Side-chain changes in a minibinder against 7-cyano-7-deazaguanine synthase

The target is 7-cyano-7-deazaguanine synthase from Cupriavidus taiwanensis.

Target sequence: MTQRAIVLLSGGLDSATVLAMARAQGFETYALSMRYGQRHSSELEAAKRVAAALGAVRHEIVDLDLRRFGGSALTDDALEVPTDGASGGIPVTYVPARNTIMLSLALGWAEAVGGRDLFFGANAVDYSGYPDCRPEYVAAYETLANLATKAGVEGDRFRVHAPIIDMTKGEIIRAGIALGVDYSLTVSCYQADDDGRACGVCDSCRIRRAGFEAAGVPDPTRYQAAA

Starting binder sequence: SLKGRILRRLFQSRHASRSALQRGKINEAQRGAIKDRLVEMLAAVNAADEEADRPLLRRIQREGNRIYDFGQ

A model of the two together, with the target as the first chain:
């Protein structure tokens, strides 16, 4: 019987690699993306390309406008995305409870379709400032998933997978290349333009660029023109 | 499938190598070599045909199992 997995898919480098890893392990993959109220999103267009290229059986996009809560440079128009990389602690680009919200949607979908495996791109190496990217978070969420569902309570247990959690960006890229991921399809920039071109200066752009350099792979990223 | 089982074991082997490093069974250079070999094996399995390349897949499976067992 084919095992079904729900995979959180943002359109970025990390989530694309995680989708490829789930597929490679023999899972029938169901991709889940979030749209936060914009009329169009280059990240969501990238997620569609990635889902198609990696053979996801279904790709569901859920409208959930977290901008109404504020509190993140990625969701609050009054906050600026940092350009200097000097922030300490939990970054201003942290979206409150994003992985918990997304995993909970994935959990509901998994139970509905008879899946028991949830995959997401949590990474503690390059994103250690984000509380929902840590190994202890993953373990706690798996405990929650099995307490919060009829299937889990009845002993048909869910598993939460964070396969890139201890990988550097260069290692992620090398693994993804080995699995056939085309990173030109992905968008990782916190402030990409409407065509998906990267700003080149946000934390995500710096990490992504360094990752391709470390992997020894030409950077396929399209960058915005210099001002 | 055989490819799927091998790939799952290769991911398990990467995790086991981290545990082996933490326990002092291997050093950073040895773990680096293991990780590099696992990436090569991932590429070979992904490119292989399930039926036509079965002998190759069985060799990779045995190597993956040895790396996994070493990391335990």

All structures and outcomes described here are computed predictions, and none has been measured.

The first design makes the change R8A in helix 1 of the binder and is predicted to bind far worse than the start. R8 donates a hydrogen bond to the backbone of target Q25, and with alanine in its place the binder cannot be positioned reliably on the target. A methyl group is presumably too short to maintain this attachment. The starting sequence remains the template, meaning the best design so far, on which each change is made and against which it is judged.

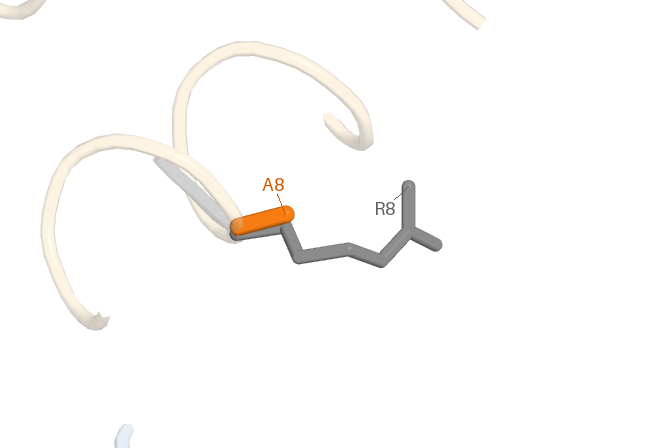
R8A, with the old binder overlaid on the new pose, shows the old side chain in gray and the new in orange, while target residues, otherwise blue, are too distant to be drawn. Here and below, any dashes link polar atoms that lie close in one sampled model; the description keeps to bonds found in a majority of the models.

K35F, in helix 2, is predicted to boost binding greatly. The lysine lies against target E171 and forms a salt bridge with it, whereas the phenylalanine rests on both E171 and R174. These charged residues have hydrocarbon stems, and covering them with a ring may be worth more than an exposed ion pair. Helix 1 also adjusts: binder F11 reaches target L179, and binder H15 and R18 gain hydrogen bonds to target D166, although R14 and R18 each give up a salt bridge. This design becomes the template.

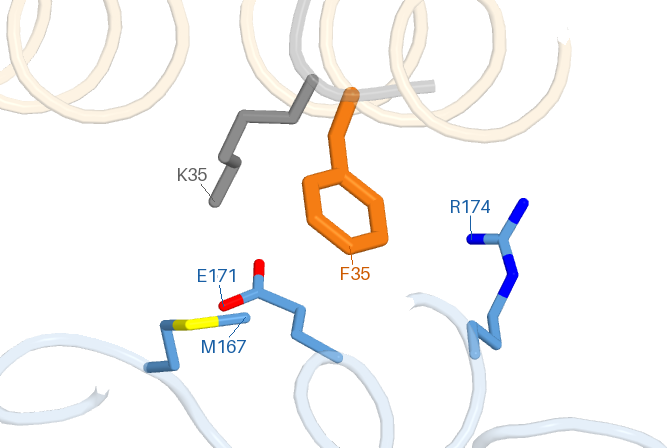
K35F is shown with target M167, E171 and R174.

With R14Y+V39I, the binder is predicted to bind worse. Y14 trades the arginine's salt bridge to target D166 for hydrogen bonds to the D166 backbone and to E171, while I39 adds target A175 to the valine's contact with R174. Elsewhere, binder F11 leaves target L179, and binder R18 loses its links to the D166 backbone and E171. Removing a positive charge beside these acidic residues is a plausible cause, but neither change is tested alone. The pair is not kept.

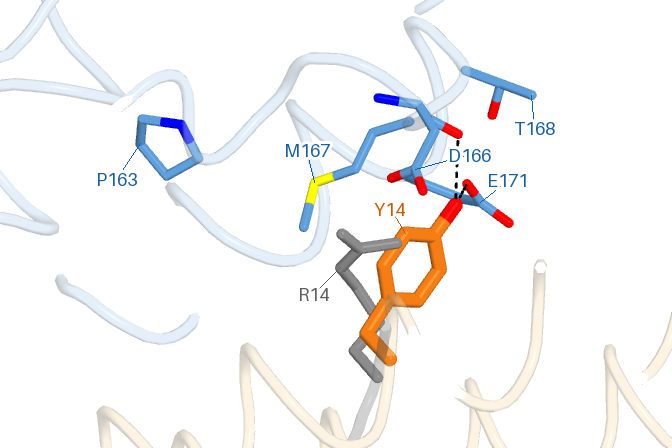
R14Y is shown among target P163, D166, M167, T168 and E171.

N46L is predicted to diminish binding sharply. Both side chains touch target L179, so the local contact does not explain the result. The differences lie elsewhere: despite some new contacts, binder V39 and L42 part from target R174 and A175, and binder H15 loses its hydrogen bond to target D166. Leucine may alter how helix 2 sits, even though it looks like a natural partner for a target leucine. The template retains N46.

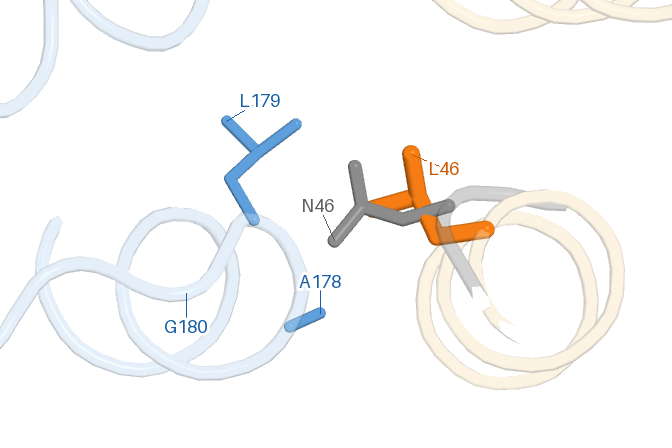
N46L appears beside target A178, L179 and G180.

The design carrying R8S+F35K is predicted to bind much worse. In the template, binder R8 only grazes target Q25, while F35 covers target E171 and R174. After the changes, no dependable binding arrangement emerges. Restoring lysine undoes a large predicted gain, and serine may share alanine's lack of reach at position 8, but their contributions cannot be separated. Neither is carried forward.

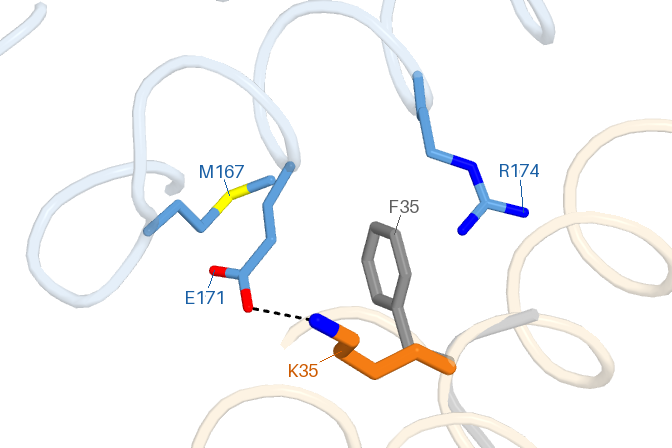
F35K is drawn with target M167, E171 and R174.

Together, R31Y+V39I are predicted to boost binding. In the template, binder R31 forms a salt bridge with target E171, whereas tyrosine both hydrogen-bonds to that glutamate and lies against it. I39 again extends from target R174 to A175, where alanine's small side chain plausibly leaves room for an extra methyl group. Since V39I appears in both a worse and a better design, its companion change probably matters, and its own effect is unresolved. Both changes enter the template.

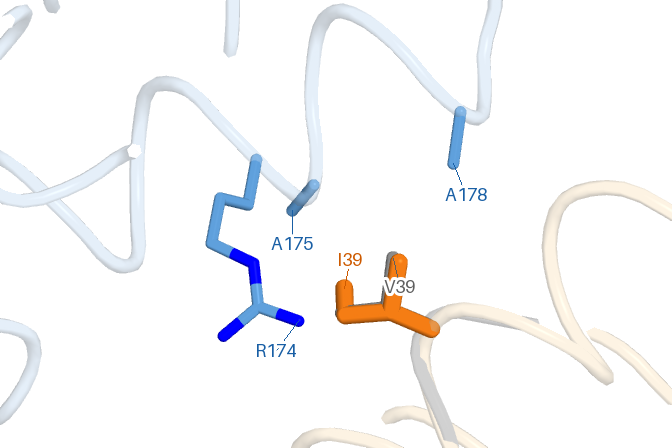
V39I is shown next to target R174, A175 and A178.

For F11K, the design is predicted to bind far worse. The binder's phenylalanine sits against target M21, Q25 and L179, a largely nonpolar patch, while the lysine merely brushes target A162 and P163. Binder R8 also loses contact with Q25, and H15 and R18 loosen their hold on target D166. A flexible, charged side chain seems a poor substitute for a ring that may help seat the whole of helix 1. F11 stays.

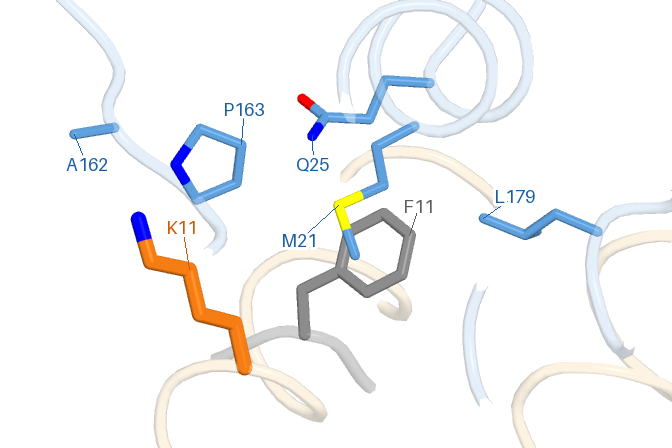
F11K is shown with target M21, Q25, A162, P163 and L179.

L42A is predicted to leave binding about the same. The leucine touches target A175, and the alanine makes only a glancing contact with target A178. That so much side chain can be removed suggests that binder position 42 contributes little here, perhaps because I39 also covers A175. The template keeps L42.

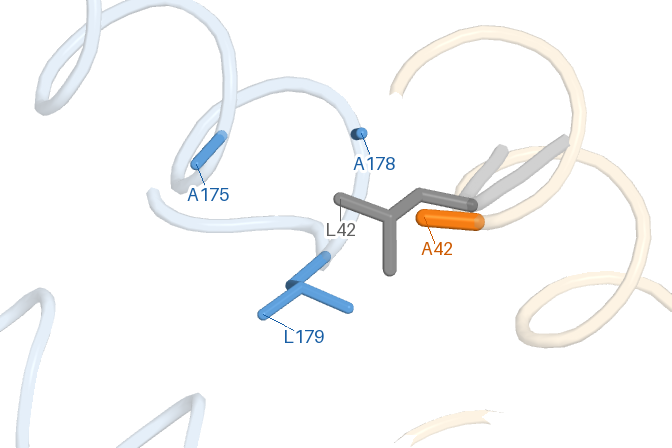
L42A appears near target A175, A178 and L179.

On helix 1, L7H gives a design that is predicted to bind better. The leucine contacts target A24. Histidine preserves that contact, adds a hydrogen bond to the A24 backbone and reaches target L179, while binder L42 slips away from target A175. A compact, flat ring may fit this part of the surface more closely than a branched side chain does. H7 joins the template.

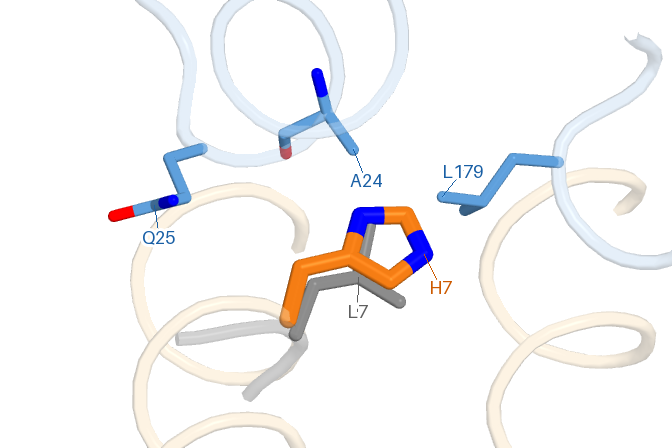
L7H is drawn with target A24, Q25 and L179.

The R8Q design is predicted to bind about as well as the template. Glutamine loses the arginine's hydrogen bond to target Q25 but still lies against that residue. Reach may therefore matter more than charge at binder position 8, although the short alanine and serine were both tried with lysine at position 35, which limits the comparison. R8 is retained.

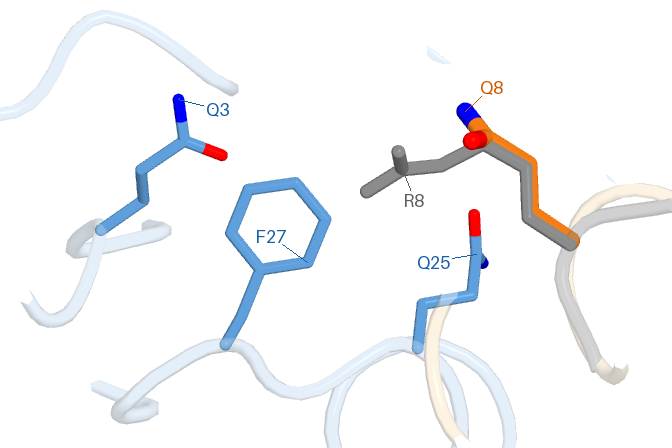
R8Q is shown alongside target Q3, Q25 and F27.

I39W+N46F is predicted to diminish binding severely. Both aromatic side chains touch more of the target than their predecessors, with W39 adding target A178 and F46 adding A178 and G180. On the other helix, however, binder H7 and F11 both lose target L179. The added bulk may displace helix 1 from that residue, a cost that new contacts elsewhere would not repay. Either change could be responsible, though N46L suggests that position 46 is sensitive. Both are set aside.

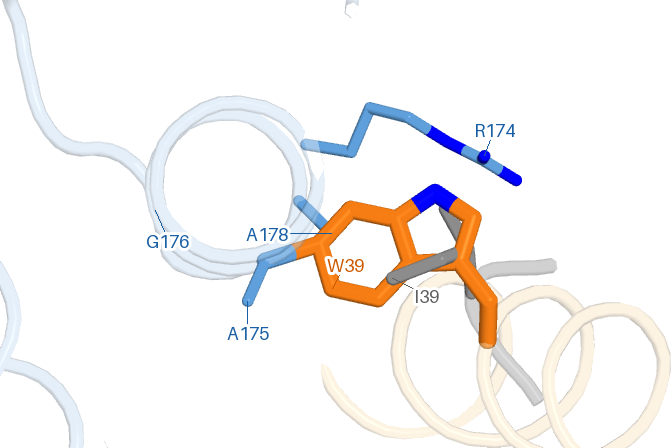
I39W is shown with target R174, A175, G176 and A178.

With G4Q, predicted binding is essentially unchanged. The glycine scarcely reaches the target, whereas glutamine settles against target Q25 and G26. Binder L42 gains contact with target A175 and A178, but binder H7 loses target L179 and binder R18 loses its salt bridge to target E171. These gains and losses may cancel, and G4 remains in the template.

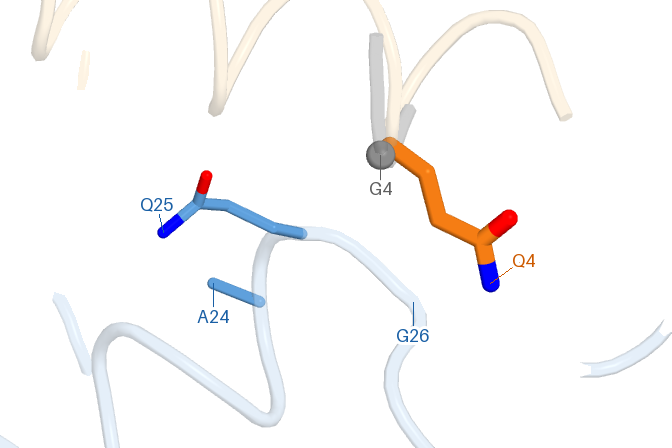
G4Q appears beside target A24, Q25 and G26.

The change H7W yields a design predicted to bind far worse. Tryptophan spreads over target M21, A24, Q25 and L179, without the histidine's backbone hydrogen bond. At the same time, binder F11 loses Q25 and L179 and picks up target M167. The large double ring appears to compete for the patch that F11 occupies. The template keeps H7.

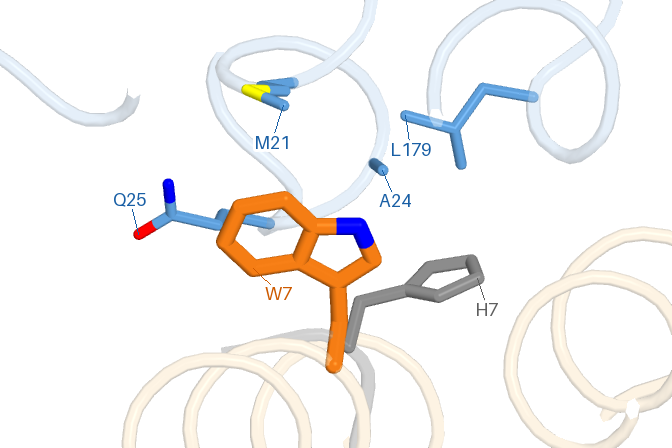
H7W is drawn among target M21, A24, Q25 and L179.

H7F is predicted neither to boost nor to diminish binding appreciably. Phenylalanine touches target A24 and L179 as histidine does, but its side chain cannot hydrogen-bond to the backbone. Ring size and shape thus seem more important than that bond, although new contacts from binder L42 to target A175 and from binder N46 to the target A178 backbone may compensate. The change is not adopted.

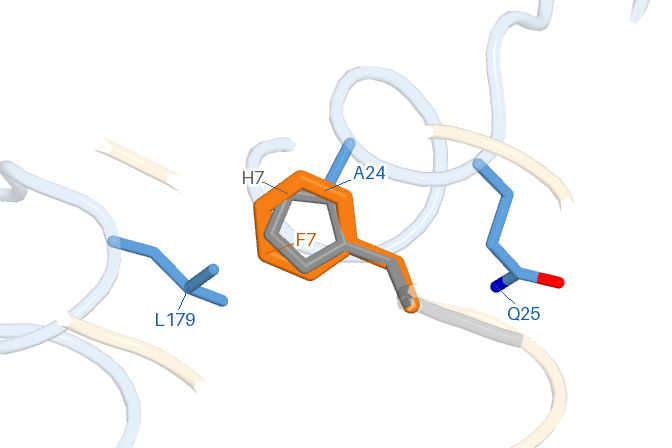
H7F is shown with target A24, Q25 and L179.

Combined, G4Q+H7F are predicted to bind much as the template does. Each repeats its individual behavior, with Q4 against target Q25 and G26 and F7 against target A24 and L179. Binder R8 shifts its hydrogen bond to the Q25 backbone, and binder R18 loses polar links to target D166 and E171. Two individually neutral changes show no sign of reinforcing each other, and the template stands.

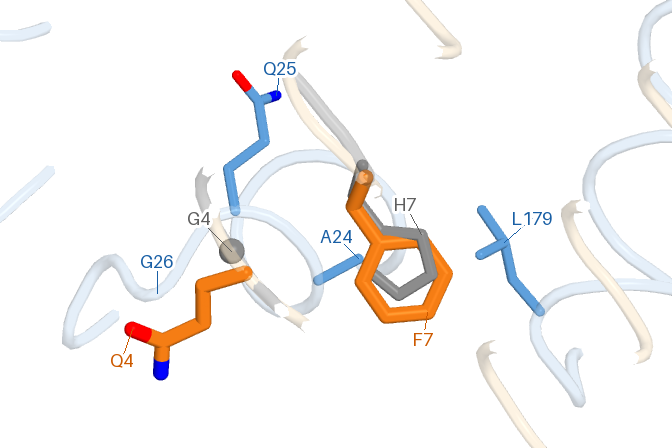
G4Q+H7F is shown with target A24, Q25, G26 and L179.

The best design overall carries L7H+R31Y+K35F+V39I. It is predicted to bind far better than the start, and its interface is modelled with confidence.

Final binder sequence: SLKGRIHRRLFQSRHASRSALQRGKINEAQYGAIFDRLIEMLAAVNAADEEADRPLLRRIQREGNRIYDFGQ

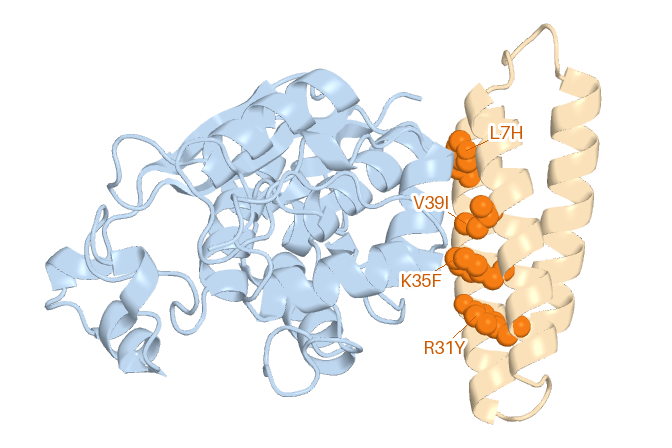
The whole final complex is shown with the target in pale blue, the binder in pale orange and the side chains that differ from the start as orange spheres.

The predictions favor a binder with a phenylalanine on each contacting helix: F11 against target M21, Q25 and L179, and F35 across target E171 and R174. On helix 1, they favor a single ring at position 7, histidine or phenylalanine, and a side chain at position 8 long enough to reach target Q25, such as arginine or glutamine. Binder R14, H15 and R18 supply basic and polar partners for target D166 and E171, though none is varied alone. On helix 2, Y31 and I39 are favored as a pair, along with the small, polar N46 beside target L179. The salt bridge from binder D36 to target R174 is present but untested, and positions 4 and 42 tolerate the changes tried.

The predictions disfavor lysine at binder position 11 or 35, alanine at 8, tryptophan at 7 and leucine at 46, as well as the pairs R14Y+V39I and I39W+N46F. On this target, a larger side chain appears to help when it covers available surface without displacing the binder residues already seated nearby.